Scientist: The target is bacteriohemerythrin from Gammaproteobacteria: MDSLSLSWSDDYKIGIAVIDEQHKRLFAYFDELATVIASGNPQGIEVIVNGLVSYAISHNTFEESLMAKARYPMLDAHHKVHESFKSRANKYLRQLEAGCDPLKLAEQVRIFIGLWLINHVKQEDRDYVPYVQKIDSGSLLSGLWKKLFR

The starting minibinder is: MTEAQRKAVERINLRIDMLTVGVQAFRDVMARYAGDEGSEPYRVALAQMRRKQAEMRRLRARLDRIYRAA

Predicted starting complex, target first:
């Protein structure tokens, strides 16, 4: 498969409502980036890529807050994976800001984020779910998310 | 090698890079709990590491098939 295609579906839900909404928004960012790349018009690429990367990093930070509150024993391992994502994502942003070929870079970012989404949602996020479900804290989780996106 | 094959190799290598970071992270957890291999942190880290290594083996097999076909 040479083209990467992602569509949100209920199969991606892990069962934590605020996280499921954040994952769904990440898929929407991926779709927006794919649409702009397909147009062939480089305008708006930097804004969409910045928004996507910024949202993904904030999402990762929020997940780490949940893992910490839940005393998830693999928090440090997850943090290292998130830091590796952040480092690579920021390198793409710096290249884009430097005026490199925006359509080529946007396609590289699209593939990177798409593969990250599959790995992140399908394989990594489900393991912490039982720990978070023991927290009696539904509205608190939504409040924490809103503070991180301000 | 075709352009489609070049793109597939690039995507497979990126996936392997991501899995390698995860394997190293869970290996560090296993080292932290090496004296307590029955513990939940050790057992979960081992299972996670094994799952990622299995996926890496499948991806490397795909690379081999692409290179043999080129």
């Amino acid at each position: 498969m040479d083209s990467l295609s992602l569509s949100w579906s209920d199969d991606y839900k892990i069962g934590i409502a605020v996280i499921d909404e954040q994952h769904k928004r990440l898929f929407a960012y991926f779709d927006e980036l794919a649409t702009v790349i397909a147009s062939g018009n480089p305008q708006g690429i930097e804004v969409i890529v910045n928004g996507l990367v910024s949202y993904a990093i904030s999402h990762n930070t929020f997940e780490e807050s949940l893992m910490a509150k839940a005393r998830y024993p693999m928090l440090d391992a997850h943090h290292k994976v998130h830091e590796s994502f952040k480092s690579r994502a920021n390198k793409y942003l710096r290249q884009l800001e430097a005026g490199c070929d925006p359509l080529k870079l946007a396609e590289q970012v699209r593939i990177f984020i798409g593969l990250w989404l599959i790995n992140h949602v399908k394989q990594e996020d489900r393991d912490y779910v039982p720990y978070v479900q023991k927290i009696d804290s539904g509205s608190l989780l939504s409040g924490l998310w809103k503070k991180l996106f301000r | 090698m075709t352009e489609a094959q070049r793109k597939a190799v690039e995507r497979i290598n990126l996936r392997i890079d991501m899995l390698t970071v995860g394997v190293q992270a869970f290996r560090d957890v296993m080292a932290r709990y090496a004296g307590d291999e029955g513990s939940e942190p050790y057992r979960v880290a081992l299972a996670q590491m094994r799952r990622k290594q299995a996926e890496m083996r499948r991806l490397r097999a795909r690379l081999d098939r692409i290179y043999r076909a080129a």

All structures and binding effects here are computed predictions, with no experimental test behind them.

The first round combines D17E, D28E and R32T in the binder's first helix. What happens?

Colleague: The original residues form salt bridges with target R88, K80 and D76, respectively. The modelled interface deteriorates, and the binder has no reliable placement. Longer acids and a lost positive charge may disrupt those pairings, but their effects can't be separated.

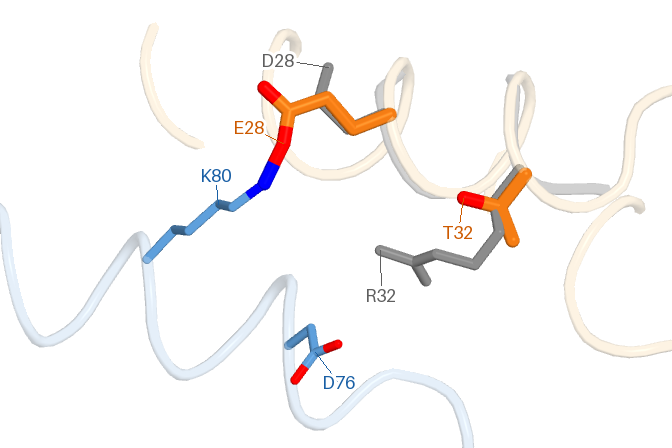
Binder D28E and R32T near target D76 and K80, with old side chains gray, new ones orange and target residues blue. Dashes in these pictures mark polar contacts in a single prediction; some don't hold up in repeat predictions, and the text doesn't count them.

Scientist: What about R32H alone?

Colleague: Binder R32 pairs with target D76, though it also lies near the like-charged K80. This variant is predicted to bind more weakly. Its position is uncertain, but a shorter, mostly neutral histidine probably cannot maintain the salt bridge.

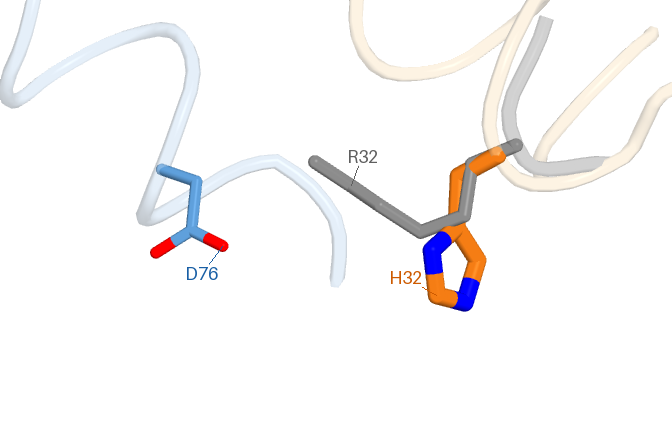
Binder R32H overlaid on the reference, beside target D76.

Scientist: And R11K, M18W and G22I, along the same helix?

Colleague: R11 hydrogen-bonds to the backbone of target D2, M18 rests against target F112, L115 and W116, and G22 grazes target V81. The modelled interface deteriorates. No dependable arrangement emerges, perhaps because tryptophan or isoleucine needs too much room.

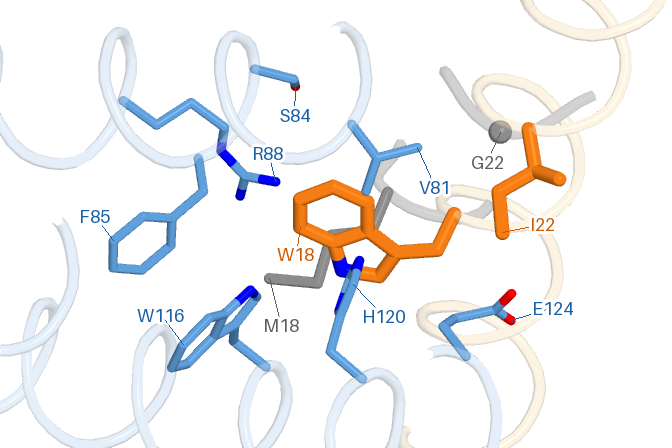
Binder M18W and G22I near target V81, F85 and W116.

Scientist: Binder A25 lies against target A77 and K80. How does A25L fare?

Colleague: Binding is predicted to be weaker. The leucine's contacts are unresolved, though the helix may approach the target too closely here for a large side chain.

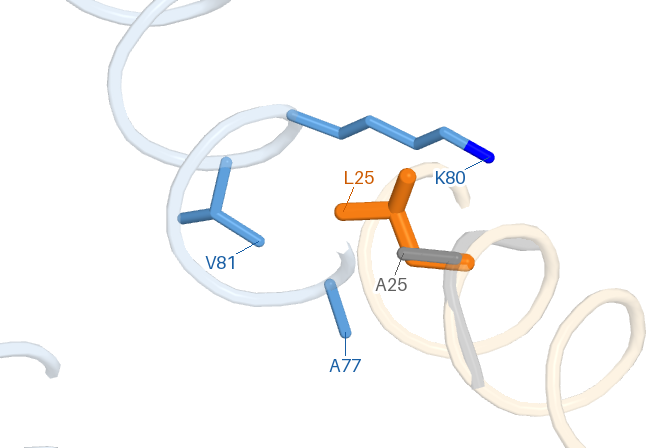
Binder A25L overlaid on the reference, with target A77, K80 and V81.

Scientist: What does A4R do, near the binder's N-terminus?

Colleague: A4 has no lasting contact with the target, and the modelled interface is essentially unchanged. Arginine finds no steady partner either, which likely explains that. The starting design remains the reference.

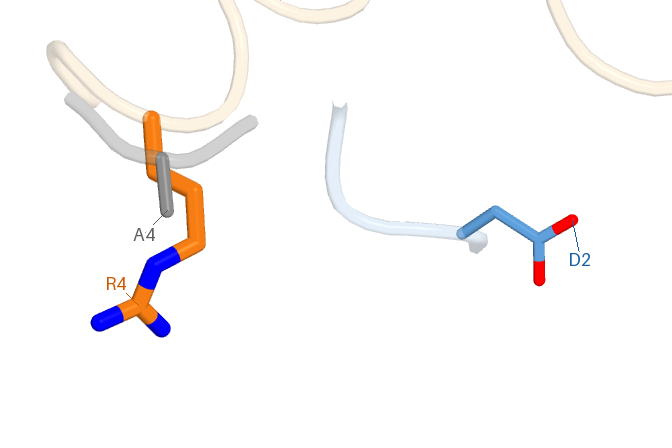
Binder A4R with target D2.

Scientist: This round combines M18F with V44I and M56A in the second helix. What do those positions touch?

Colleague: M18 meets the target's hydrophobic patch of F112, L115 and W116, V44 touches target M74, and M56 has no stable target contact. The design is predicted to bind far more tightly and becomes the reference, carrying all three replacements.

F18 and I44 keep the same partners and A56 gains none, while binder K52 loses its salt bridge to target E124. A rigid aromatic ring may suit the aromatic patch better than flexible methionine, and isoleucine may fit more snugly, but this round cannot assign the credit.

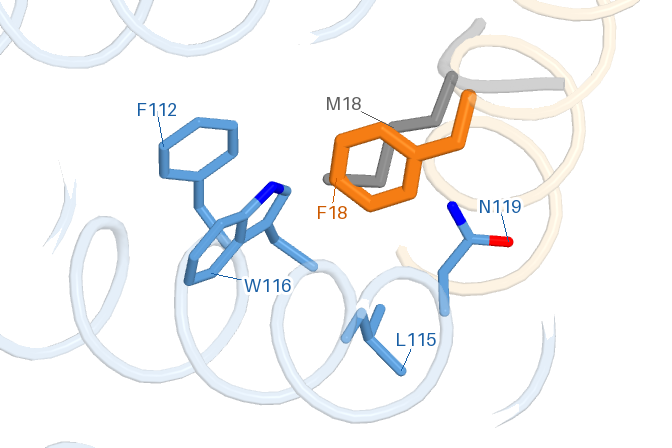
Binder M18F among target F112, L115, W116 and N119.

Scientist: On that reference, what about G22V, where the binder's glycine just brushes target V81?

Colleague: The modelled interface deteriorates sharply, leaving no trustworthy binding arrangement. Glycine has no side chain, so its sparse contact may conceal a gap too narrow for branched valine.

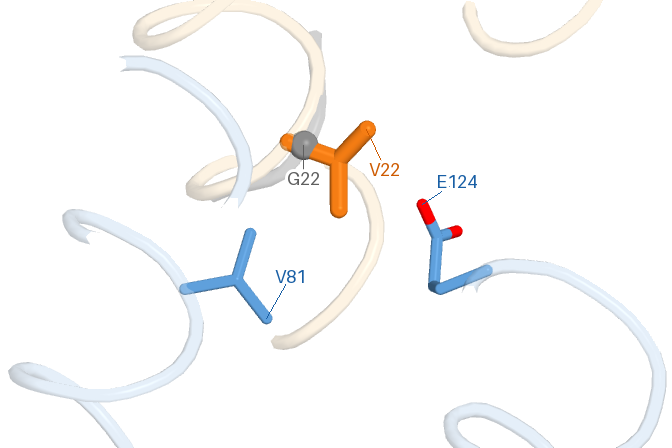
Binder G22V near target V81 and E124.

Scientist: How about A25W, E40Y and Q48N together?

Colleague: A25 sits against target A77 and K80, while E40 and Q48, in the second helix, hydrogen-bond to target Y131 and D127. Predicted binding is much weaker, and the new contacts can't be established. Crowding by tryptophan and loss of hydrogen bonds are both plausible.

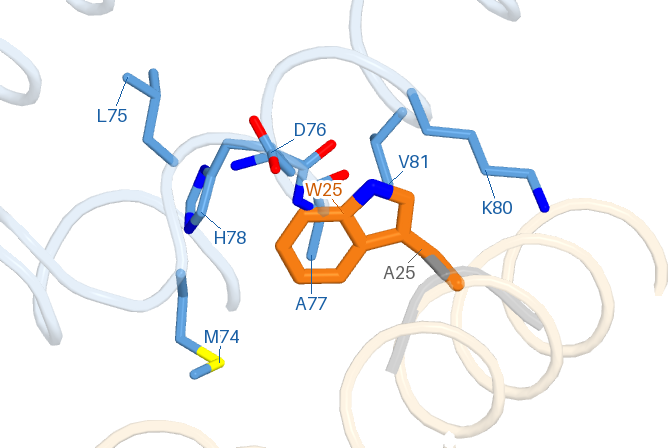
Binder A25W overlaid on the reference, near target A77, H78, K80 and V81.

Scientist: E40R reverses the charge of the binder residue bonded to target Y131. What follows?

Colleague: The modelled interface deteriorates. Arginine only skims Y131 and the hydrogen bond disappears, presumably because the tyrosine hydroxyl is better served by an acceptor such as glutamate.

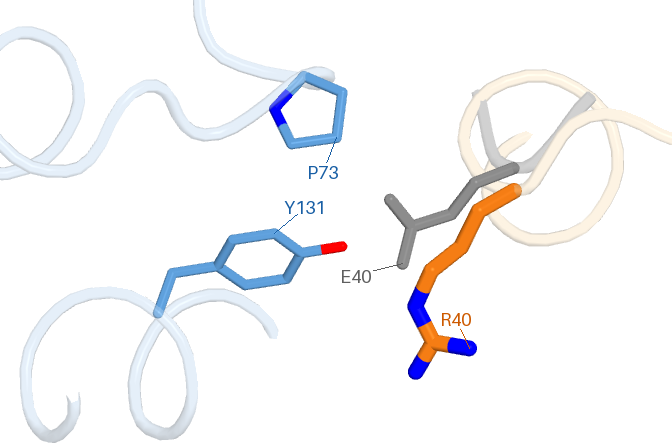
Binder E40R with target P73 and Y131.

Scientist: Suppose A25L comes with D28Y and A45E?

Colleague: A25 touches target A77 and K80, D28 pairs with that same lysine, and A45 touches target M74. The variant is expected to bind far more weakly, with no settled position. It may suffer from bulk at 25, the missing salt bridge or a charge beside the hydrophobic methionine.

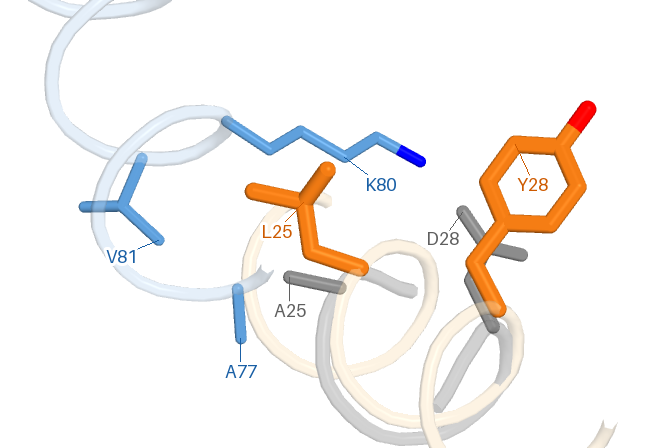
Binder A25L and D28Y overlaid on the reference, with target A77, K80 and V81.

Scientist: I44V restores the binder's original residue against target M74. Does one methyl group matter?

Colleague: The modelled interface deteriorates greatly. Valine still touches M74, but binder L14 loses contact with target I111, and binder P41 with target P73. This isolates a contribution from I44 when F18 and A56 are present. Its extra bulk may help seat both helices.

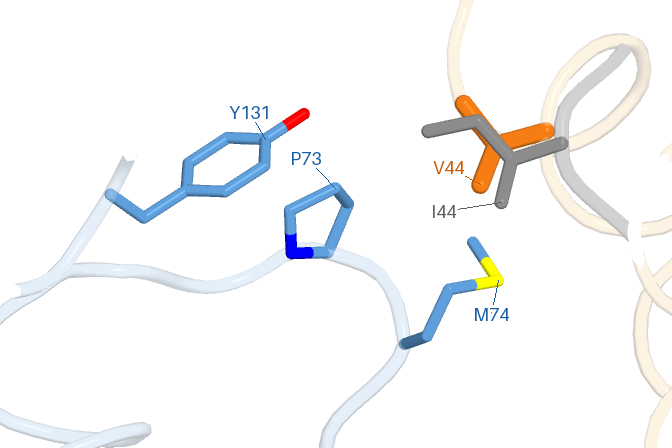
Binder I44V near target P73, M74 and Y131.

Scientist: In the first helix, R15 leans on target L115. What does R15H do?

Colleague: It is predicted to bind more weakly. Histidine hardly reaches L115, binder R11 loses that contact too, and binder R51 loses a salt bridge to target D127, although binder L14 gains contact with target R88. Arginine's long aliphatic stem probably covers the leucine better.

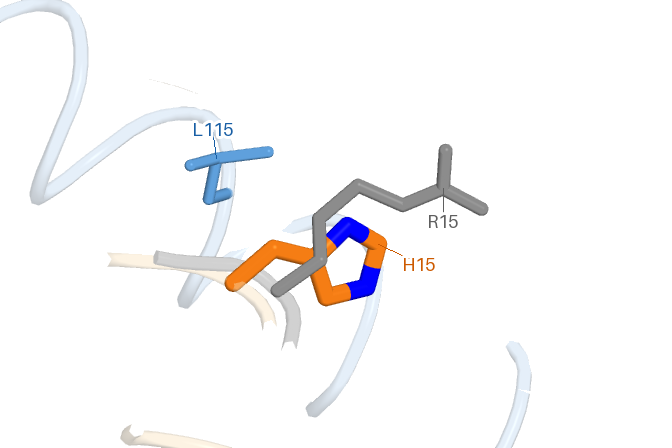
Binder R15H beside target L115.

Scientist: What about a round with F26L, V29N and K52E?

Colleague: F26 and V29 both contact target M74, F26 also meets target A77, and K52 lightly touches target Q123 and E124. The modelled interface deteriorates severely, and the binder's placement is unclear. Smaller or more polar neighbors may cover M74 poorly, and the new glutamate may repel E124.

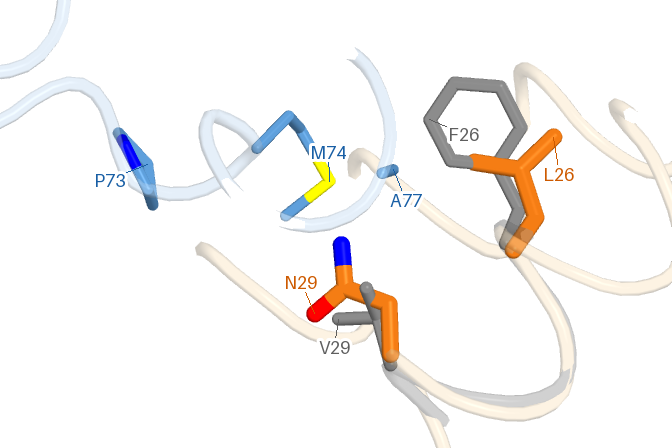
Binder V29N and F26L overlaid on the reference, with target P73, M74 and A77.

Scientist: And F18W, Q24W and A45I?

Colleague: F18 occupies the target's hydrophobic patch, Q24 has no consistent target partner, and A45 adjoins target M74. Much weaker binding is predicted, without a credible bound arrangement. All three replacements add bulk, so overpacking is possible, but none can be singled out.

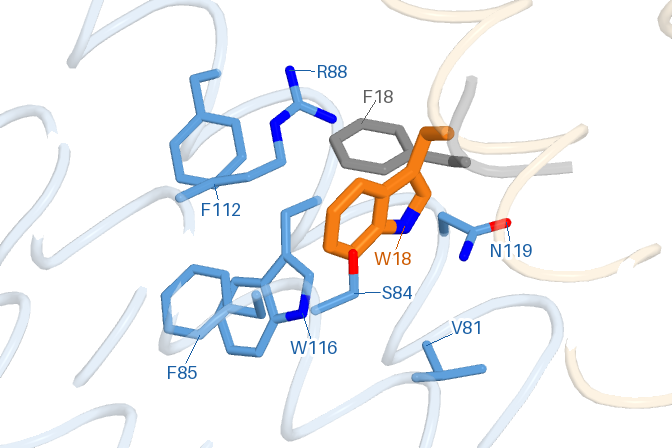
Binder F18W near target F85, F112, W116 and N119.

Scientist: How do V21L, V29I and K52N compare with the reference?

Colleague: V21 nestles against target V81 and S84, V29 touches target M74, and K52 grazes target Q123 and E124. The modelled interface deteriorates substantially. There are no reliable new contacts to explain why, though the valine sites may be sensitive to shape as well as hydrophobicity.

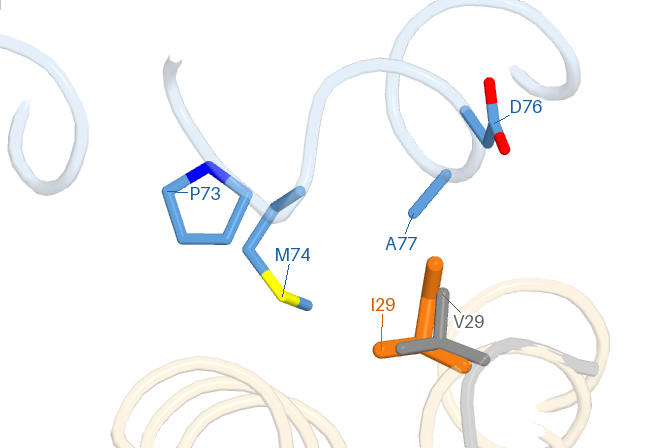
Binder V29I with target P73, M74, D76 and A77.

Scientist: Take A25E, D28W and Q48H. The first two positions meet target K80, and Q48 hydrogen-bonds to target D127. What is the result?

Colleague: The design is predicted to bind far more weakly, and its orientation is undetermined. Glutamate may not fit the alanine's space, even near a lysine, and tryptophan cannot replace the salt bridge.

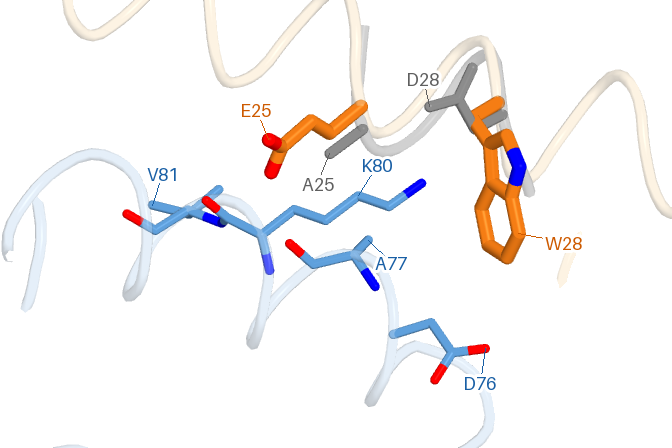
Binder A25E and D28W near target D76, A77, K80 and V81.

Scientist: Binder A34 lies in the loop between the helices, without steady target contact. What does A34E do?

Colleague: The modelled interface improves, and this becomes the reference. E34 has no regular target partner either, but contacts shift elsewhere. Binder I44 gains target Y72 and D127, and binder Q48 moves its hydrogen bond from target D127 to D125. Binder L14 loses target I111, and binder R51 loses its bridge to D127. The loop may influence how the helices settle, but the contacts offer no direct explanation.

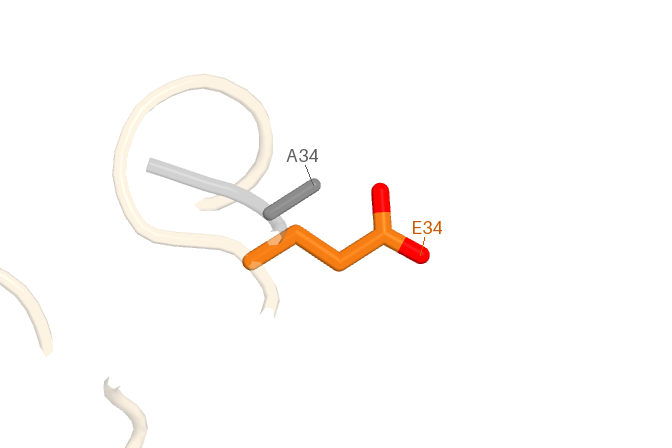
Binder A34E, with no target residue close enough to draw.

Scientist: From there, what about F18Y, I44Q and R51Q?

Colleague: F18 contacts target F112, L115, W116 and N119, I44 meets target Y72, M74 and D127, and R51 hydrogen-bonds to the backbone of target K122. Predicted binding becomes far weaker, and the binder can't be placed with confidence. Burying polar groups at two hydrophobic sites may be costly, and glutamine may lack R51's reach.

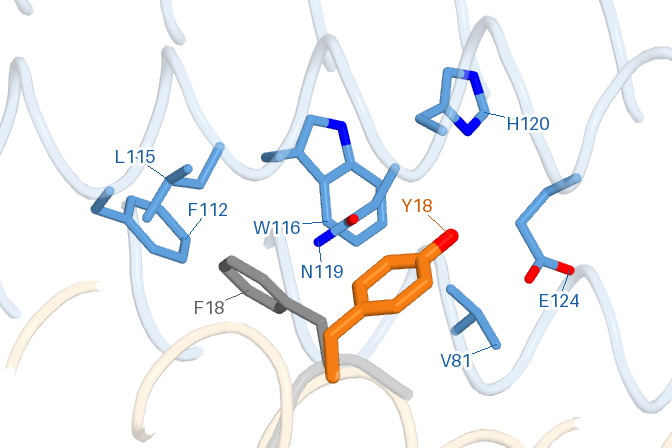
Binder F18Y near target F112, L115, W116 and N119.

Scientist: Which design comes out best overall?

Colleague: The one carrying M18F, A34E, V44I and M56A. Its interface is modelled confidently, and it is predicted to bind far more tightly than the start. Its sequence is: MTEAQRKAVERINLRIDFLTVGVQAFRDVMARYEGDEGSEPYRIALAQMRRKQAEARRLRARLDRIYRAA

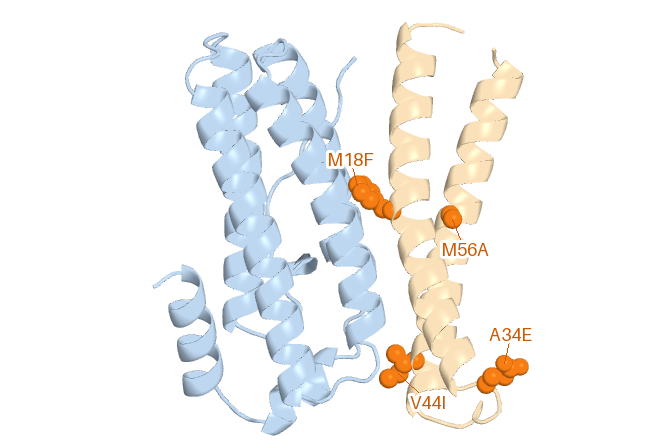
The final complex, with the target pale blue, the binder pale orange and the changed side chains as orange spheres.

Scientist: So what does this target want from a binder?

Colleague: The predictions favor closely fitted hydrophobic contact at two sites. Binder L14 and F18 cover the patch around target F112, L115 and W116, flanked by the long side chains of R11 and R15. Binder F26, V29, I44 and A45 surround target M74. Isoleucine is strongly preferred to valine at 44, whereas F18's contribution is never isolated.

Between those sites, they favor small binder residues: glycine at 22, alanine at 25 and, less certainly, valine at 21. Among polar positions, single replacements support arginine at 32 in the starting design and glutamate at 40, facing target Y131. Binder D28 and Q48 pair with target K80 and D125, though they only ever change alongside other residues. Glutamate at 34 appears to help indirectly.

The predictions argue against bulk at 22 or 25, charge reversal at 40 and, judging from combined replacements, polar groups or oversized side chains in either hydrophobic site.